The target was an SH3 domain-containing protein from Propionibacteriales.

Target sequence: MSTPSSMRRLVTAAVSLPLLAGGFVALNATSASADCGSHPAWQNLSSGAGRVTNSSPIRTGPYQSCDVVPNGQVGTSKDLFYHCWVLNREGNKWTHVRVANTTIEGWMYNGNLNDGGSTAPSNQCTA

Starting minibinder sequence: MSEFEKAIEELVEELKTQPNYGIKASYKGILYQVAARKLSNGKLPVIIMDIKTGKDKPSIEVEPEKALEKVKEVL

All structures and binding effects described here were computed, and only experiments could confirm them.

## Trial 1: I23S+D56L

Per the model, I23S+D56L probably impaired recognition of the target severely. On binder strand 4, D56 had formed a salt bridge with target R98. Uncharged leucine lay against target F81 and A100 instead, while S23 on binder strand 1 made little contact. The binder shifted, and its N20 lost its hold on target A49, G50 and N114.

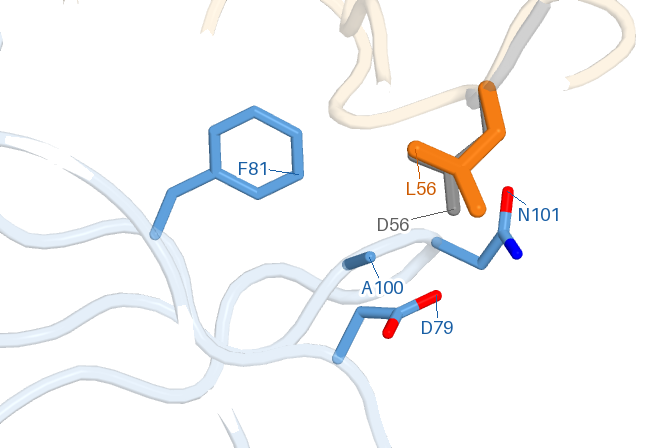
D56L near target F81, A100 and N101, with the old binder laid onto the new pose (old side chain gray, new orange, target residues blue). Only one of the repeated predictions is pictured each time, with dashes for its possible hydrogen bonds; a bond that most other predictions lack is treated as absent in the text.

## Trial 2: I23V

The binder received I23V, and predicted binding hardly changed. Isoleucine had only grazed target S47, so the smaller valine presumably had little to lose. The starting design was retained.

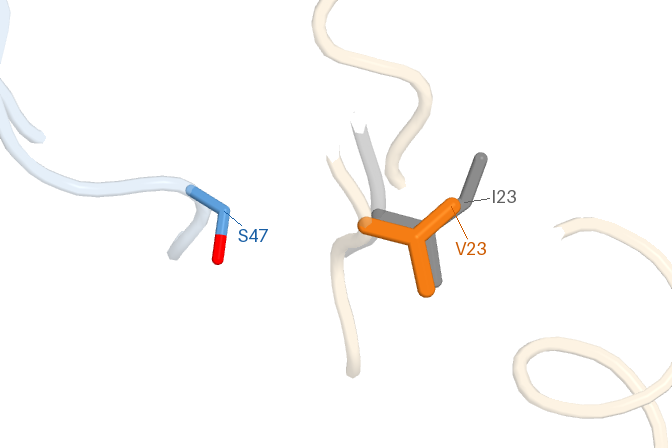
I23V beside target S47.

## Trial 3: I23V+P45F

The computed effect of I23V+P45F on binding was favorable, and both edits were kept. On binder strand 3, proline had made no lasting contact, whereas phenylalanine's larger ring reached target D79. Since I23V alone had been neutral, the gain pointed to P45F.

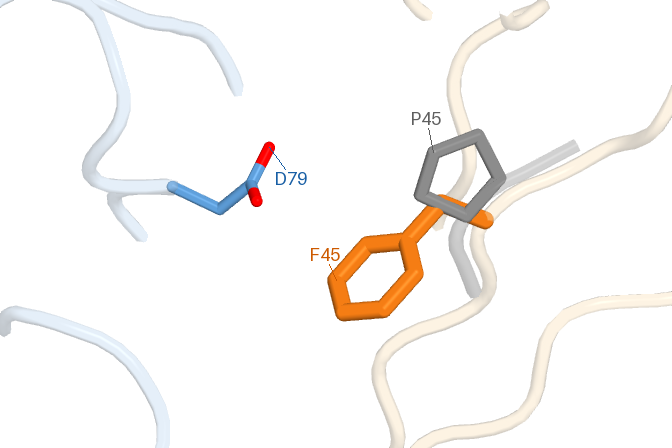
P45F beside target D79.

## Trial 4: R37K+D56H

Consider R37K+D56H. Relative to the best design so far, predicted affinity fell sharply, and no reliable binding pose emerged. Binder R37, on strand 2, had paired with target D79, and binder D56 with target R98. Lysine kept the positive charge and histidine gave up the negative one, but their effects could not be separated.

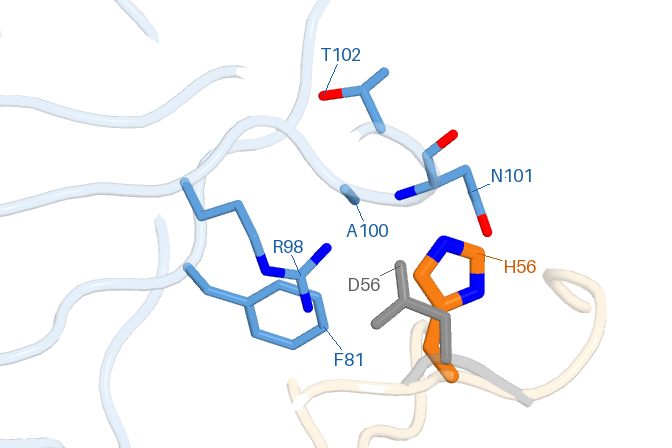
D56H laid onto the earlier pose, near target R98 and N101.

## Trial 5: I47P

Per the model, I47P probably did great harm to recognition, leaving the binder's placement uncertain. On binder strand 3, isoleucine had nestled against target D79, F81 and A100. Proline likely sacrificed that largely hydrophobic packing and, lacking a backbone NH, may also have disrupted the strand.

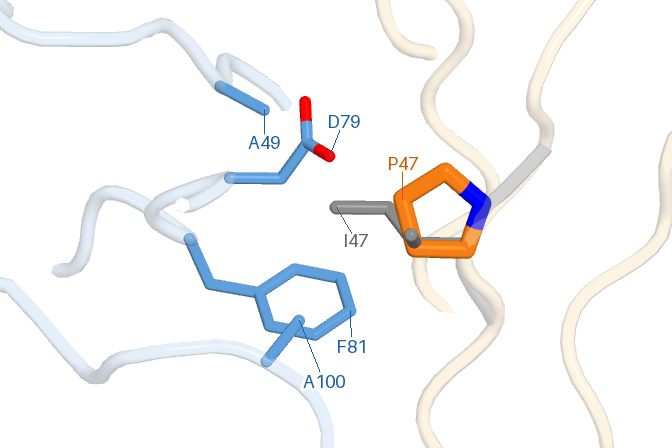
I47P laid onto the earlier pose, near target D79, F81 and A100.

## Trial 6: K24Y+Q33I

The binder received K24Y+Q33I, and modelled binding declined steeply, with no dependable pose. Binder K24 (strand 1) had hydrogen-bonded to the target backbone at L45, and binder Q33 (strand 2) at S47 and G48. Isoleucine's side chain offered no such bonds and tyrosine had a different shape, so either could have spoiled the fit.

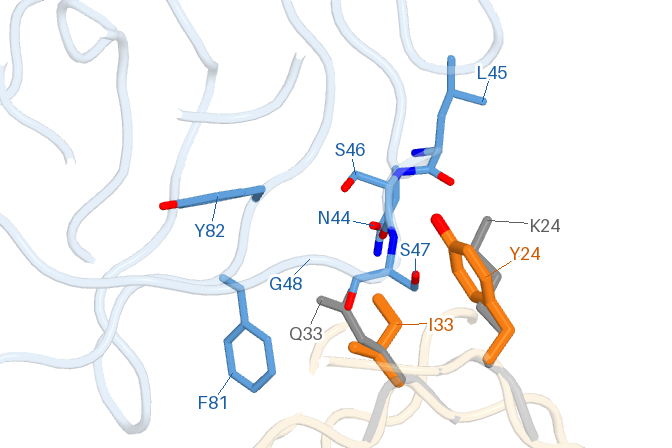
K24Y+Q33I laid onto the earlier pose, near target N44 to G48 and F81.

## Trial 7: I51V

The effect of I51V on predicted binding was favorable, and it was carried forward. In a binder loop, valine touched target N44 more lightly than isoleucine had, while binder K24 gained hydrogen bonds to the target backbone at N44 and S46. The smaller side chain may have let the lysine settle in.

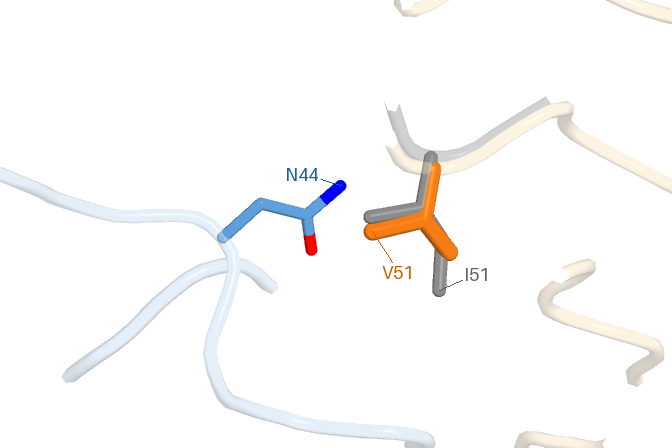
I51V beside target N44.

## Trial 8: A35I+D56N

Consider A35I+D56N. Expected affinity dropped far below that of the best design so far, and the pose was unresolved. On binder strand 2, A35 had just brushed target S47 and A49, so isoleucine may have crowded them. Asparagine kept aspartate's shape but lacked the charge that had paired with target R98.

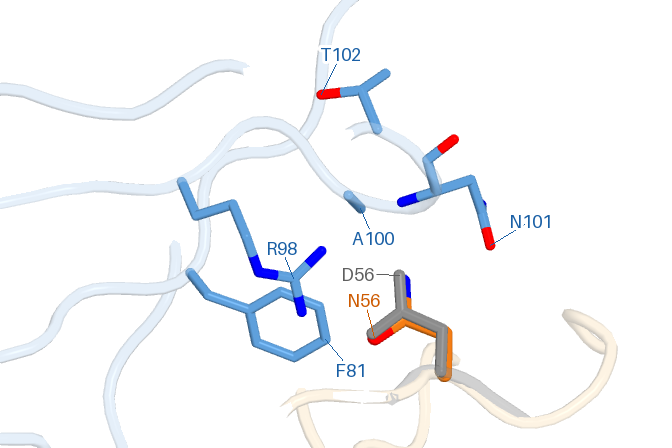
D56N laid onto the earlier pose, near target R98 and N101.

## Trial 9: E14K+A35G

Per the model, E14K+A35G probably enhanced recognition, and both edits were adopted. Position 14, on binder helix 1, had no stable target contact before or after. Glycine shed alanine's faint contact with target S47, and binder Q33 traded its hydrogen bond to that residue for bonds to target N44 and the S46 backbone. Removing a methyl group may have made room, although a longer-range charge effect of E14K remained possible.

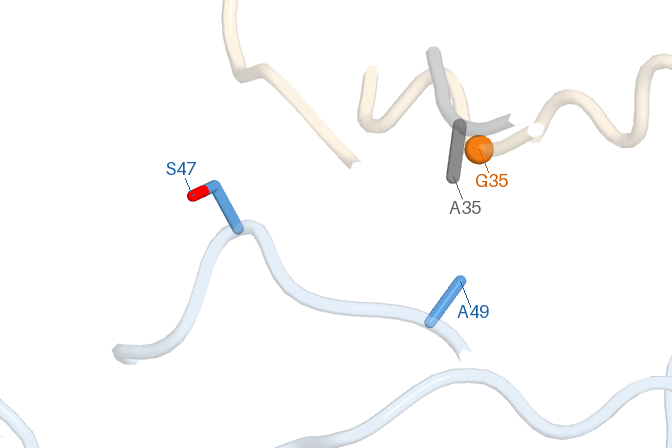
A35G beside target S47 and A49.

## Trial 10: N20R+F45R

The binder received N20R+F45R, and the computed outcome was a large decline in binding, without a credible pose. Binder loop residue N20 had rested on target G50 and hydrogen-bonded to target N114, while binder F45 had leaned on target D79. The long, positive arginines may have fitted poorly or been repelled by target R51.

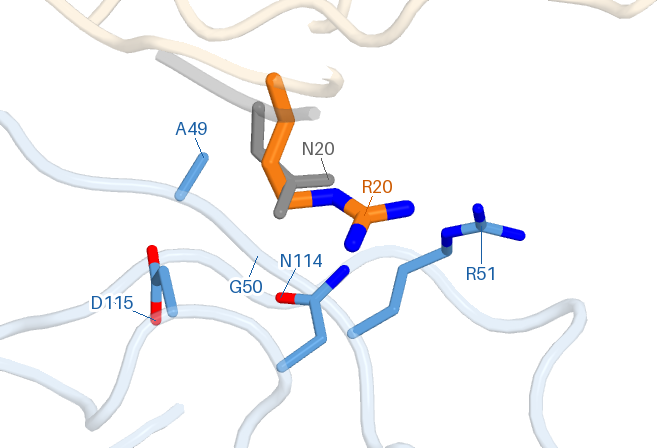
N20R laid onto the earlier pose, near target G50, R51 and N114.

## Trial 11: S59M

The predicted effect of S59M on binding was highly detrimental, and the binder could not be placed reliably. This binder loop serine had hydrogen-bonded to target N101. Methionine removed the hydroxyl and added nonpolar bulk, either of which might explain the loss.

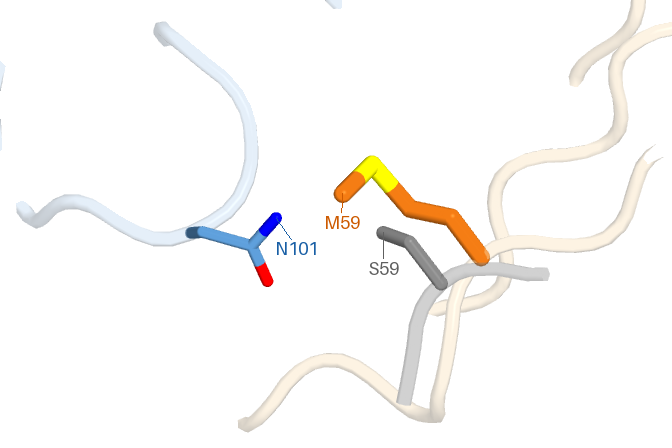
S59M beside target N101.

## Trial 12: K24E+V51I

Consider K24E+V51I. Modelled affinity was much lower than for the best design so far. Binder K24 had bonded to the target backbone from N44 to S46, but glutamate engaged only S46, plausibly because a carboxylate cannot donate hydrogen bonds to backbone carbonyls. V51I also undid an earlier gain, with isoleucine merely skimming target N44 and S46.

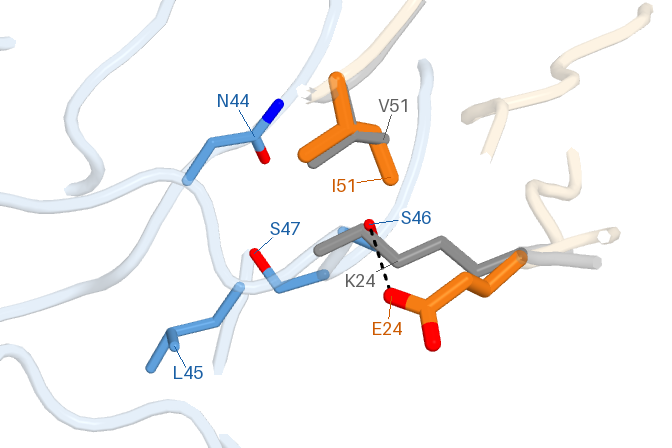
K24E+V51I beside target N44 to S47.

## Trial 13: F45L+D56S

Per the model, F45L+D56S probably weakened recognition greatly, and no trustworthy pose was found. Leucine replaced the binder ring that had met target D79, and serine could not form the salt bridge to target R98. Either loss may have contributed.

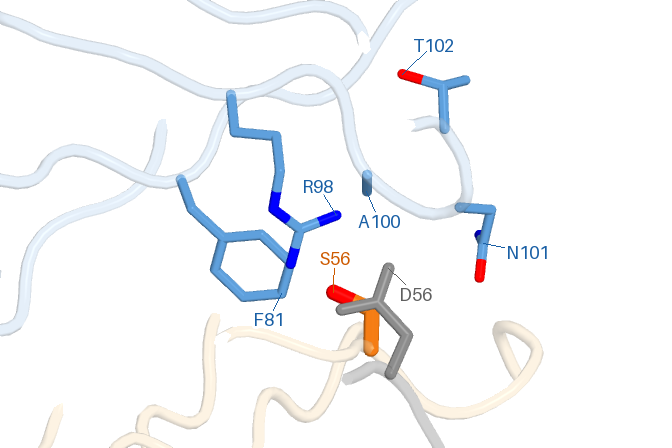
D56S laid onto the earlier pose, near target R98 and N101.

## Trial 14: N20S+D56H

The binder received N20S+D56H, and predicted binding fell heavily, leaving the pose in doubt. Serine may have been too short to reach target N114 as asparagine had, while histidine again removed the negative charge facing target R98.

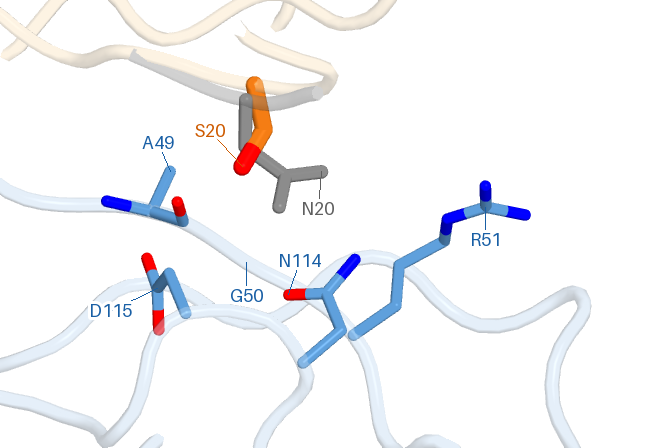
N20S laid onto the earlier pose, near target G50 and N114.

## Trial 15: Q33W+M49Y

The modelled effect of Q33W+M49Y on binding was strongly detrimental, with no settled pose. Binder Q33 had hydrogen-bonded to target N44, S46, G48 and Y82, and had shared the surface of target F81 with M49 of binder strand 3. The bulky aromatics probably overfilled this space and broke up the polar network.

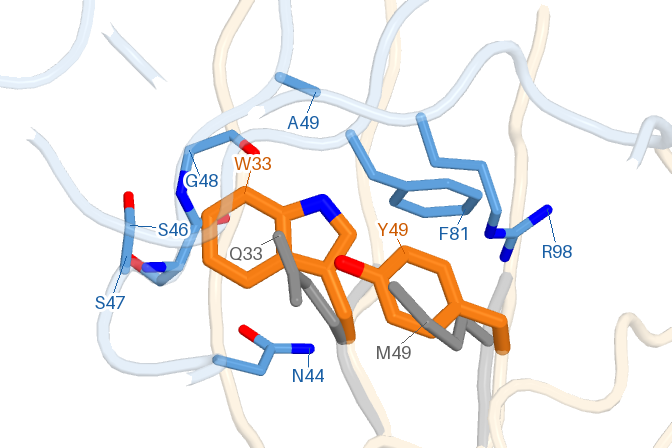
Q33W+M49Y laid onto the earlier pose, near target S47, G48 and F81.

## Trial 16: G22A+V23I

Consider G22A+V23I. Relative to the best design so far, predicted affinity was lowered. Both binder strand 1 positions lost their backbone hydrogen bonds to target S47, alanine pressed against target G48, and binder K24 lost bonds to target N44 and S46. The added methyl at position 22 was the likelier cause, since isoleucine and valine had earlier been interchangeable, but G22A was not tested alone.

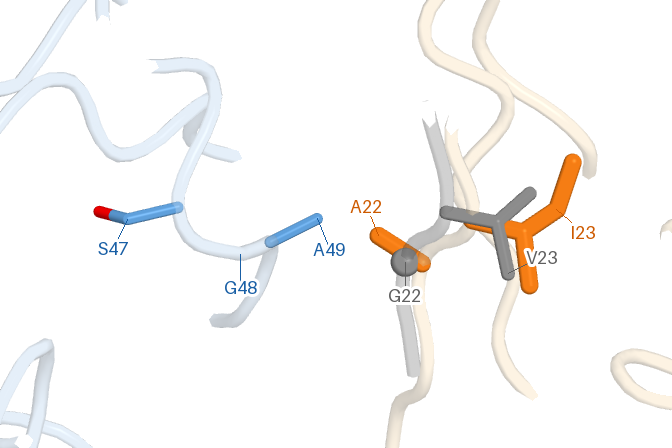
G22A+V23I beside target S47, G48 and A49.

## Trial 17: R37N+D56Q

Per the model, R37N+D56Q probably impaired recognition severely. The salt bridges to target D79 and R98 vanished, and the binder moved. Its N37 found hydrogen bonds to target A49, N114 and D115, and its Q56 lay against target A100 and N101, but these contacts apparently could not replace the charge pairs.

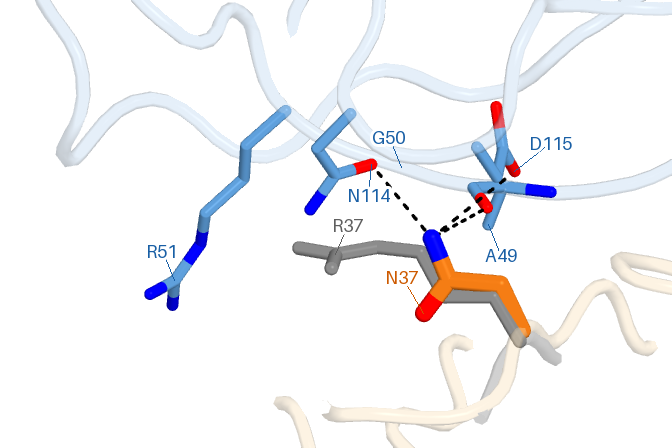
R37N near target A49, N114 and D115, with the old binder laid onto the new pose.

## Trial 18: Y21M

The binder received Y21M, and computed binding stayed about the same, so the edit was not kept. On binder strand 1, both side chains only brushed target A49, suggesting that neither contributed much.

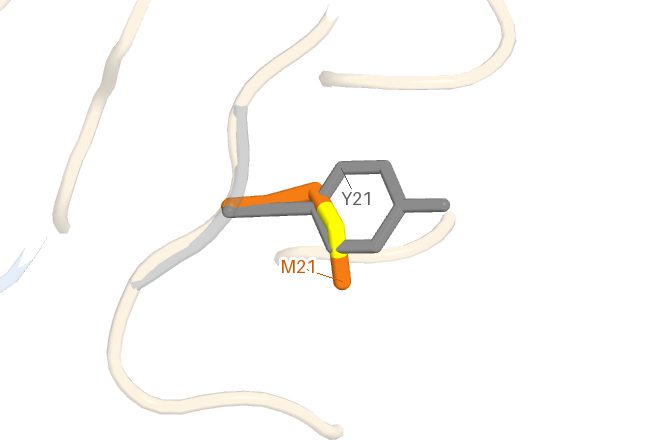
Y21M, with no target residue close enough to be drawn.

## What the predictions favored

The best design overall carried E14K+I23V+A35G+P45F+I51V and was predicted to bind far better than the start, with a confidently modelled interface.

Final sequence: MSEFEKAIEELVEKLKTQPNYGVKASYKGILYQVGARKLSNGKLFVIIMDVKTGKDKPSIEVEPEKALEKVKEVL

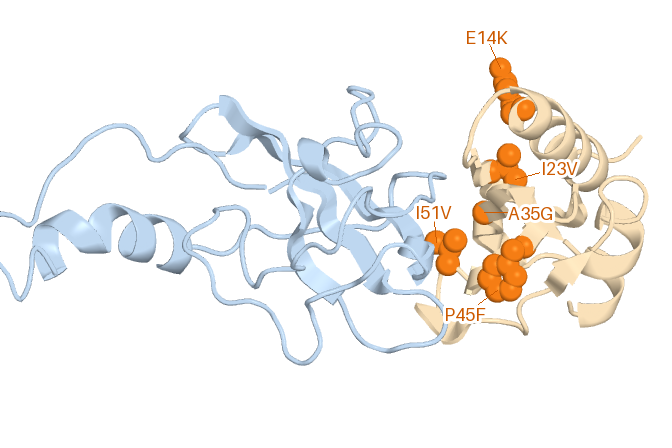
The final complex, with the target pale blue, the binder pale orange and the side chains that differ from the start as orange spheres.

Along the target's N44 to G48 loop, the predictions favored hydrogen-bond donors at binder K24 and Q33, with small neighbors at G22, G35 and V51. Around target F81 and D79, they favored nonpolar packing from binder I47 and M49, extended by an aromatic F45. Binder R37 and D56 supplied opposite charges for target D79 and R98, while the small, polar binder N20 and S59 met target N114 and N101.

The predictions argued against proline at binder position 47, methionine at 59, and edits that added bulk or removed donors beside the target loop. Every design lacking binder D56 fared far worse, making aspartate the prudent choice there, although it was never replaced alone.